User: An exposed aspartate on a beta strand marks the site on Methanolobus acylphosphatase where this nanobody is modelled to sit.

Target: MQDVNTNAEAHASATILVSGRVQGVYFRKFTVDNATELGLTGFAKNLPDGRVEVVAEGKRADIEKLLGLLGEGPSHAAVKDLDVNWSSYSGKFTDFRIHR

Starting binder: QVQLQESGGGLVQAGGSLRLSCAASGSVTSSDLMGWYRQAPGKQREFVAISLDTVANPAGSVKGRFTISRDNAKNTVYLQMNSLEPEDTAVYYCNVNAGTGRYWGQGTQVTVSA

Here is the predicted structure of the unmutated complex.
């Protein structure tokens, strides 16, 4: 419904690659908790190269709030970089979970 | 291609404030993400904030002391830094994440004295 109205920021998808000390510090749980609170769907996944991949879908403004939270991270994380790639909303996710 | 120019750095006493500016020129649009990063001596670069367009408001500040805002008519992003502390001393870099790649400014020095 919202994607038909005049609001250019209705729904979007973002793939976010998070670099730094971000694995083994509860980063994926932090992400899932915050994304769920924001009403977003998608997943957070540890990559073999040490990064965390976050795929988030929902309102663009809420994804941008999540980006701010990811930049801070949980207390033991140290984020060095956020690489964000936007794409079209897919609608294929029903919740936000850790992807194994 | 995109060119970025940071300004507004300088020397300030602890507890003070500074406002950084980053003017973008070239192939940049209001939907491209602009952000701030910083690098302190002997440390790795770290994320500070990303900007939203003026309608969606800027992303929240790091530690609640910094506020990001954007003027799309000028392709300029601002970082308002309040309650500055010596650990905020760093070179601050502007970044654009555009469809053609990521672009970085040359940086502006912020020095916070005790």
């Amino acid at each position: 419904m919202q994607d038909v109205n005049t609001n250019a920021e209705a729904h979007a998808s973002a793939t976010i690659l998070v670099s730094g000390r971000v694995q083994g510090v509860y980063f994926r749980k932090f992400t899932v908790d915050n994304a769920t609170e924001l009403g977003l769907t998608g997943f957070a996944k540890n990559l073999p190269d040490g990064r965390v991949e976050v795929v988030a879908e929902g309102k663009r403004a809420d994804i941008e709030k999540l980006l701010g939270l990811l930049g801070e991270g949980p207390s033991h994380a140290a984020v060095k970089d956020l690489d964000v790639n936007w794409s079209s909303y897919s609608g294929k996710f029903t919740d936000f979970r850790i992807h194994r | 291609q995109v060119q970025l120019q940071e300004s507004g750095g300088g020397l300030v006493q602890a507890g003070g404030s500074l406002r950084l500016s980053c003017a973008a020129s070239g192939s940049v649009t209001s939907s491209d993400l602009m952000g701030w990063y910083r690098q302190a001596p002997g440390k790795q670069r770290e994320f500070v904030a990303i900007s939203l367009d003026t309608v969606a408001n800027p992303a929240g500040s790091v530690k609640g002391r910094f506020t990001i805002s954007r003027d799309n008519a000028k392709n300029t992003v601002y970082l308002q830094m309040n309650s500055l502390e010596p650990e905020d001393t760093a070179v601050y870099y502007c970044n654009v994440n555009a469809g053609t790649g990521r672009y970085w400014g040359q940086g502006t020095q912020v020095t916070v004295s005790a």

How do they meet?

Expert: That aspartate is the target's Asp81, met by binder Tyr37 and Arg102. The site spans its strand and a neighboring helix carrying Glu64 and Leu67. Numbering runs sequentially along each chain and follows no antibody scheme. All structures and binding changes here are computed, and none is confirmed by measurement. Each round is compared with the template, the best design so far.

User: What does A56Y do?

Expert: Binder Ala56, in CDR2, has no consistent target contact. With tyrosine, computed binding is about unchanged, so the template stays. In a shifted pose, the ring lies against target Glu64, Lys65 and Gly68 and hydrogen-bonds to the Lys65 backbone. Added contacts need not bring a net gain.

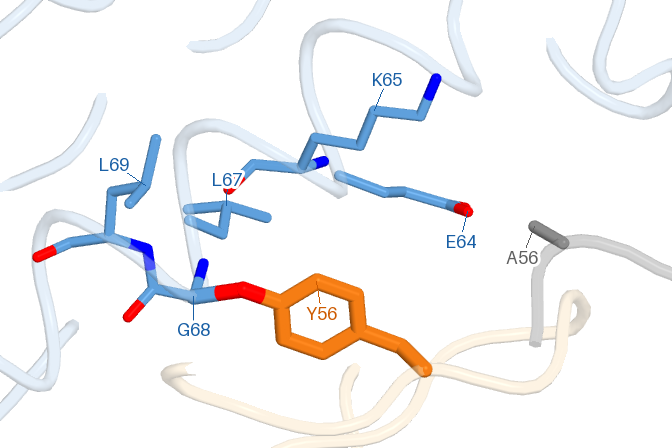
A56Y near target Glu64, Lys65 and Gly68, with the old binder laid onto the new pose, the old side chain gray, the new one orange and target residues blue. Here and below, any dashes link polar atoms that lie close in one sampled model; the text goes by what most predictions agree on, which may be fewer bonds.

User: And L33A?

Expert: Leu33, in the binder's CDR1, rests against target Val84 and Trp86. Computed binding goes down sharply. No reliable pose emerges, probably because alanine is too short to cover this hydrophobic patch.

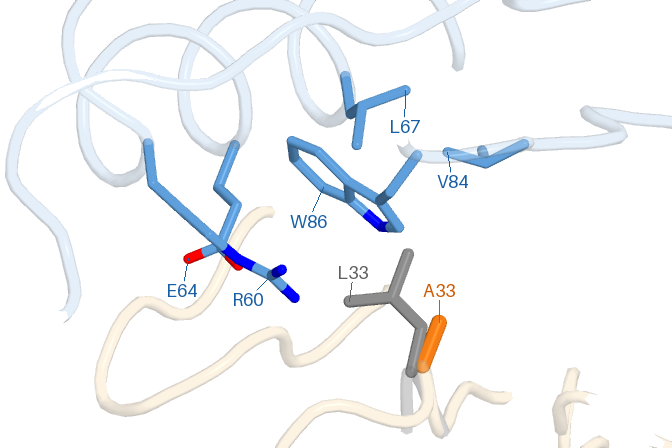
L33A laid onto the earlier pose, near target Val84 and Trp86.

User: What about R102P?

Expert: Binder Arg102, in CDR3, forms a salt bridge with target Asp81, hydrogen-bonds to the Leu82 backbone and touches Asp83. Proline is computed to be highly unfavorable. The binder's placement becomes uncertain, plausibly because proline offers neither a charge nor a hydrogen-bond donor.

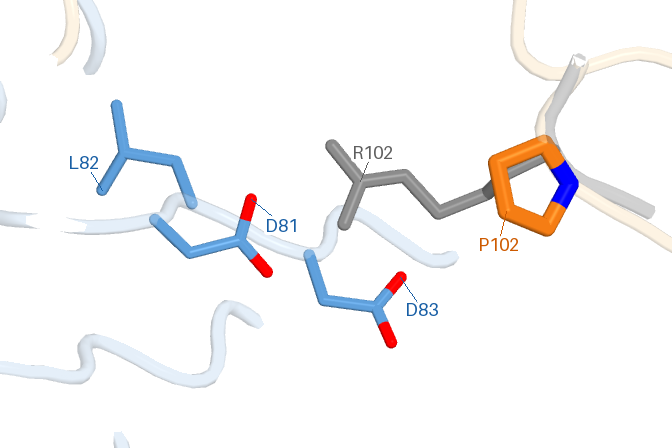
R102P laid onto the earlier pose, beside target Asp81, Leu82 and Asp83.

User: How does N97Y fare?

Expert: The binder's Asn97, also in CDR3, hydrogen-bonds to the backbone of target Val84. Tyrosine comes out far behind in the prediction. There is no dependable pose to inspect, but the ring may be too bulky to fit against the strand.

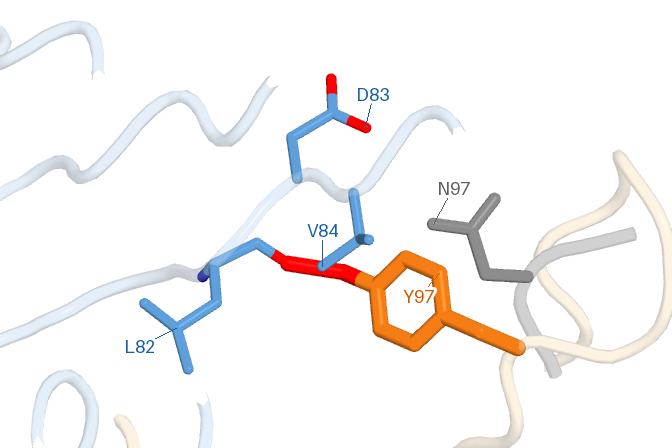
N97Y with target Leu82, Asp83 and Val84.

User: And N97Q?

Expert: This substitution lengthens the amide side chain that reaches target Val84 by one carbon. Computed binding goes up, and the variant becomes the template. Gln97 bonds to the backbone of both Leu82 and Val84 on the target, suggesting that the extra reach suits the strand's exposed edge. As the pose shifts, binder Val55 meets target Glu64, while binder Tyr37 and Arg102 lose their bonds to target Leu82.

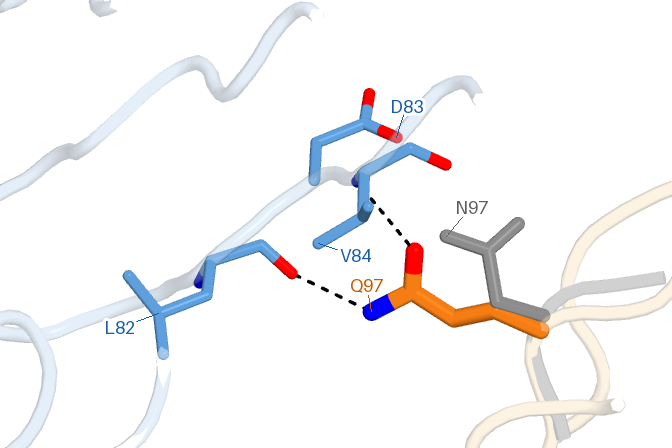
N97Q with target Leu82, Asp83 and Val84.

User: What happens with L52E?

Expert: Binder Leu52, in CDR2, leans on target Glu64. The variant is expected to be a much weaker binder. It finds no convincing pose, likely because it sets one negative charge beside another and gives up nonpolar packing.

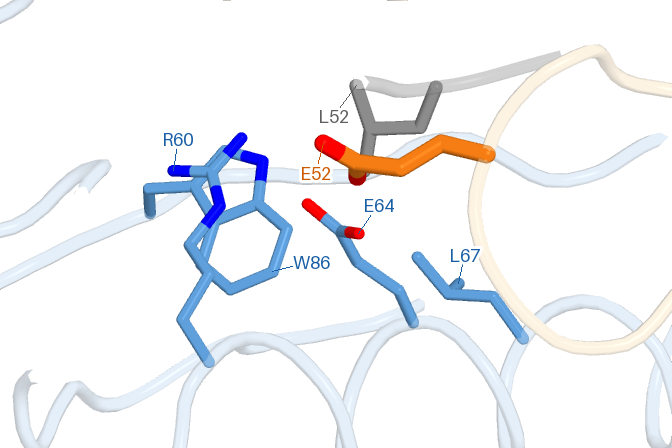
L52E laid onto the earlier pose, near target Glu64 and Leu67.

User: What does R102G do?

Expert: In this template, binder Arg102 retains its salt bridge to target Asp81. Glycine is far inferior by the score. The complex cannot be placed with confidence, which would fit the loss of that charge pair, perhaps along with a looser loop.

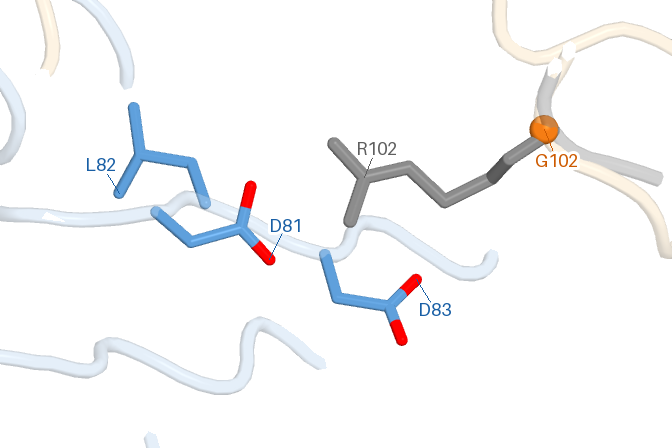
R102G laid onto the earlier pose, beside target Asp81, Leu82 and Asp83.

User: And R102L?

Expert: A hydrophobic side chain replaces the same partner of target Asp81, and computed binding goes down. The binder adopts a different pose, with Leu102 against target Gln2, Val4 and Asn7 and a backbone hydrogen bond to Gln2. Bulk alone apparently cannot hold the original arrangement.

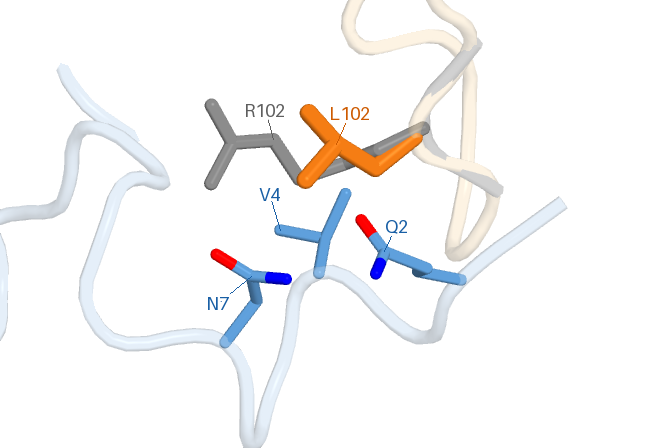
R102L near target Gln2, Val4 and Asn7, with the old binder laid onto the new pose.

User: How about D53P?

Expert: Asp53, in the binder's CDR2, only grazes target Glu64. Proline comes out far ahead in the prediction and joins N97Q in the template. Pro53 packs against Glu64, binder Tyr37 and Arg102 regain their bonds to the target's Leu82 backbone, and Arg102 touches target Asp83 again. Proline may steady the loop in a suitable shape while removing a negative charge near the glutamate.

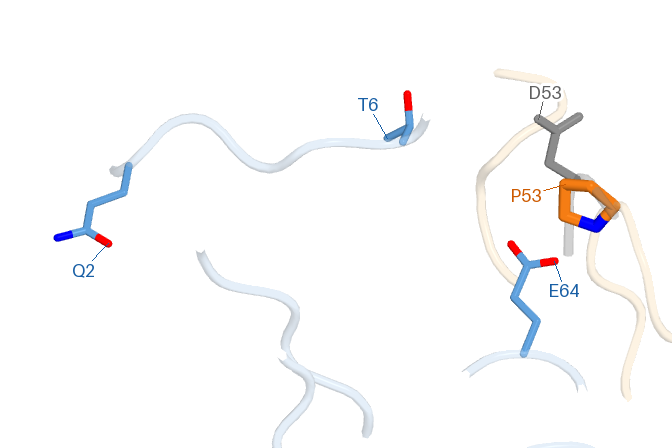
D53P with target Gln2, Thr6 and Glu64.

User: What does P53K do there?

Expert: Lysine replaces the proline lying against target Glu64. The substitution is computed to be strongly unfavorable. Lys53 hardly contacts the glutamate, and binder Arg102 loses its bond to target Leu82. Since an opposite charge cannot stand in for proline, the ring's shape and rigidity probably matter.

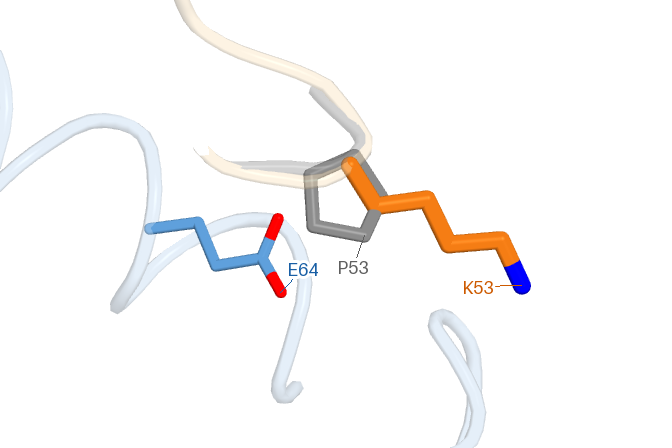
P53K beside target Glu64.

User: What about R102T?

Expert: Binder Arg102 now engages target Asp81, Leu82 and Asp83. With threonine, computed binding goes down steeply. Thr102 merely brushes Asp83, and binder Lys63 loses its packing against target Glu72. Like proline, glycine and leucine, threonine lacks arginine's reach and positive charge, the likely common cause.

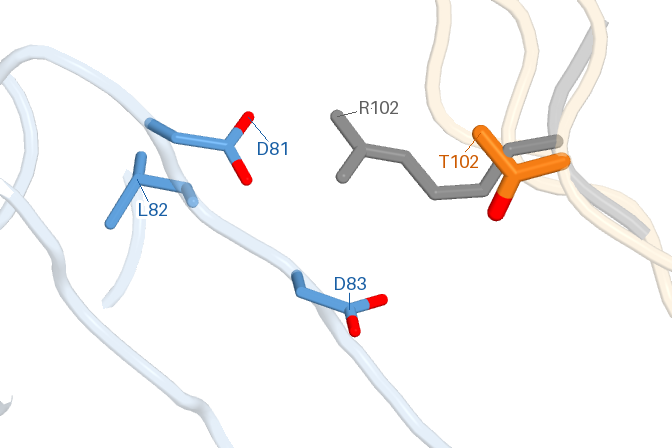
R102T with target Asp81, Leu82 and Asp83.

User: And I50A?

Expert: Ile50, in the binder's CDR2, contacts target Leu67 on the helix and Leu82 on the strand. Alanine comes out far behind in the prediction. It keeps no stable contact with the target, presumably leaving a hydrophobic gap between helix and strand unfilled.

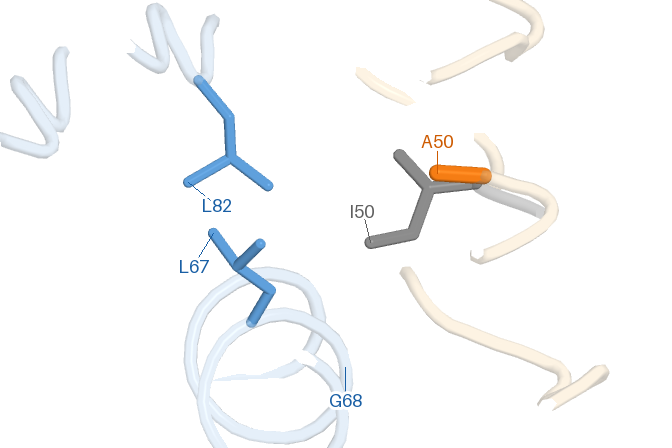
I50A with target Leu67, Gly68 and Leu82.

User: How does P58A fare?

Expert: Binder Pro58, in CDR2, makes only marginal contact with target Glu72. Alanine is superior by the score and is carried into the template. Its own contact is just as faint, but neighboring binder Asn57 gains a hydrogen bond to Glu72. The benefit may be indirect, with a freer backbone letting this stretch settle against the helix.

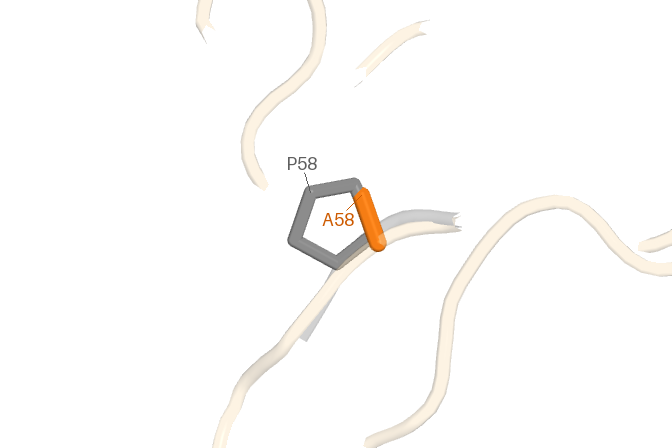
P58A, with no target residue close enough to be drawn.

User: What happens with T29F?

Expert: Thr29, in the binder's CDR1, makes no lasting target contact. The variant comes out about level in the prediction and is not kept. Phe29 finds no steady partner either, so this position seems to lie outside the interface. Binder Arg102 loses its bond to target Leu82 at no evident cost.

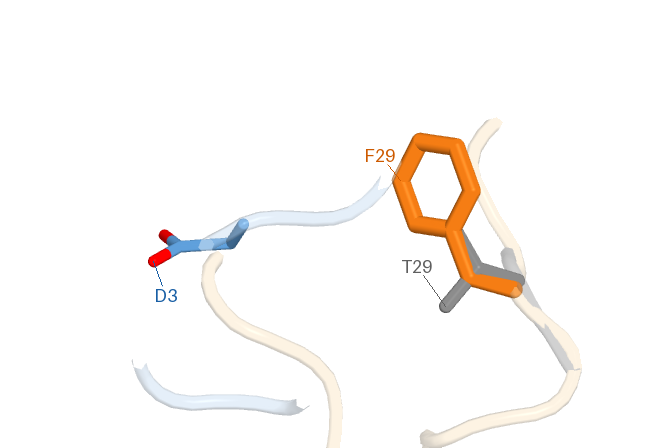
T29F with target Asp3.

User: And N57S?

Expert: Binder Asn57, in CDR2, sits against target Gly68 and hydrogen-bonds to its backbone and to Glu72. Computed binding holds about steady, leaving the template unchanged. Serine preserves the Gly68 contacts but drops the Glu72 bond, while binder Ile50 picks up target Leu82. That bond therefore looks dispensable, and may not explain the gain from P58A.

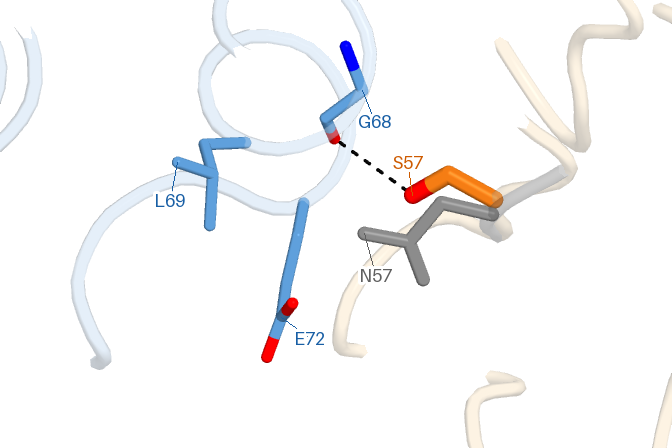
N57S with target Gly68, Leu69 and Glu72.

User: What does L33I do?

Expert: In this template, binder Leu33 rests on target Val84. Isoleucine is computed to be roughly neutral, and leucine stays. Ile33 makes the same contact. Taken with the alanine round, this suggests that hydrophobic bulk matters more here than exact branching.

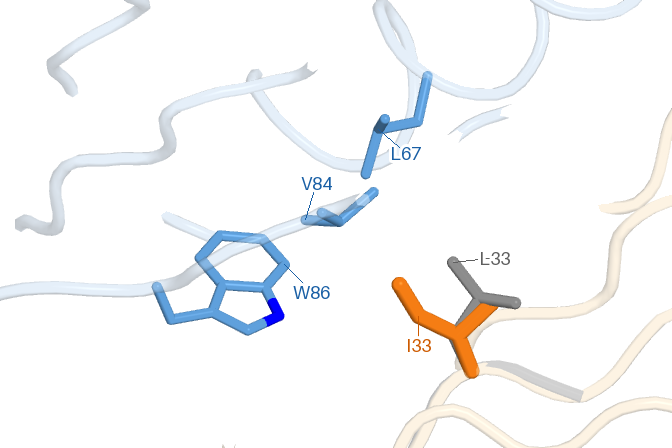
L33I with target Leu67, Val84 and Trp86.

User: How about S31A?

Expert: The binder's Ser31, in CDR1, touches target Thr6 and uses its own backbone to hydrogen-bond to target Arg60. Alanine is about equal by the score and is not adopted. Both interactions persist, so the hydroxyl appears unnecessary.

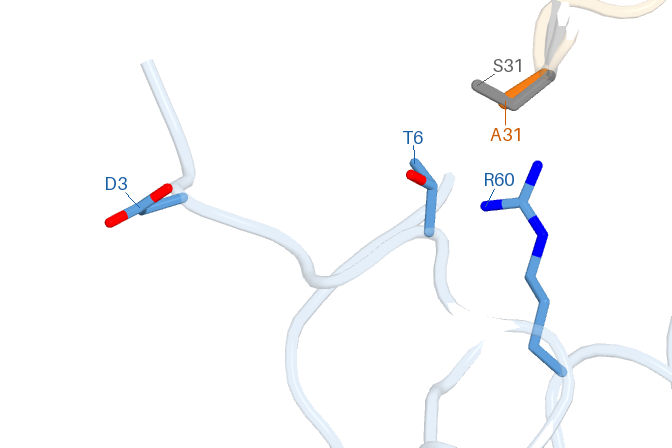
S31A with target Asp3, Thr6 and Arg60.

User: And S31I?

Expert: A larger, branched side chain replaces the serine touching target Thr6 and Arg60. This variant is expected to be a weaker binder. Ile31 loses those contacts, and binder Thr54 lets go of target Ala61. Binder Asp32 gains a salt bridge to target Arg60 and a hydrogen bond to Trp86, but also approaches the like-charged Glu64. The added bulk probably forces a less suitable arrangement.

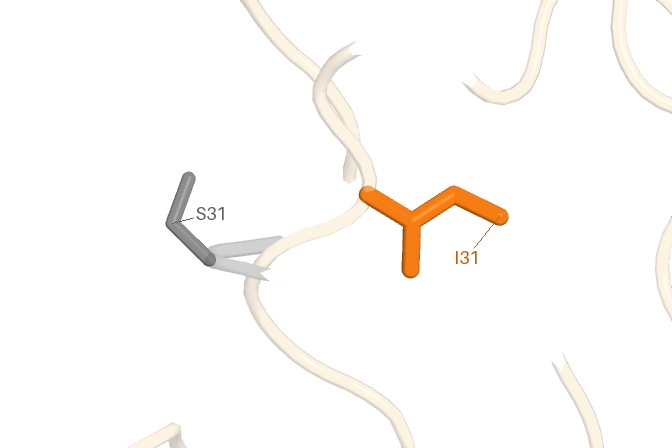
S31I, with the old binder laid onto the new pose and no target residue close enough to be drawn.

User: Which design is best overall?

Expert: The template carrying D53P+P58A+N97Q. It comes out far ahead of the starting binder in the prediction, and its interface is modelled with confidence.

Final binder: QVQLQESGGGLVQAGGSLRLSCAASGSVTSSDLMGWYRQAPGKQREFVAISLPTVANAAGSVKGRFTISRDNAKNTVYLQMNSLEPEDTAVYYCNVQAGTGRYWGQGTQVTVSA

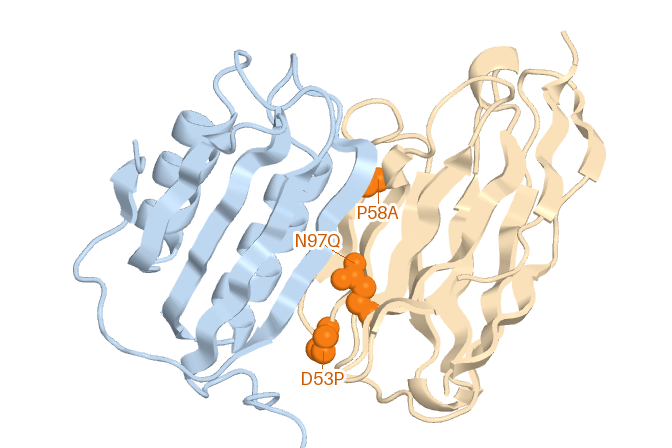
The whole final complex, with the target pale blue, the binder pale orange and the side chains that differ from the start as orange spheres.

User: What does this target want from a binder?

Expert: Along the target's strand, the predictions favor polar side chains with enough reach: binder Arg102 to pair with Asp81, and binder Gln97 to bond with the backbone of Leu82 and Val84. The binder's framework residues Tyr37 and Phe47 also line this strand, though no round tests them.

They also favor substantial hydrophobic side chains on the binder: leucine or isoleucine at position 33 over target Val84, and Ile50 and Leu52 against target Leu67. Along the helix, they prefer proline at binder position 53, beside target Glu64, but alanine over proline at 58, so proline has to be judged site by site. Small residues suit binder position 31, and either asparagine or serine serves at 57.

The predictions argue against replacing binder Arg102, trimming positions 33 or 50 to alanine, placing glutamate at 52 or either aspartate or lysine at 53, and introducing bulky residues such as isoleucine at 31 or tyrosine at 97.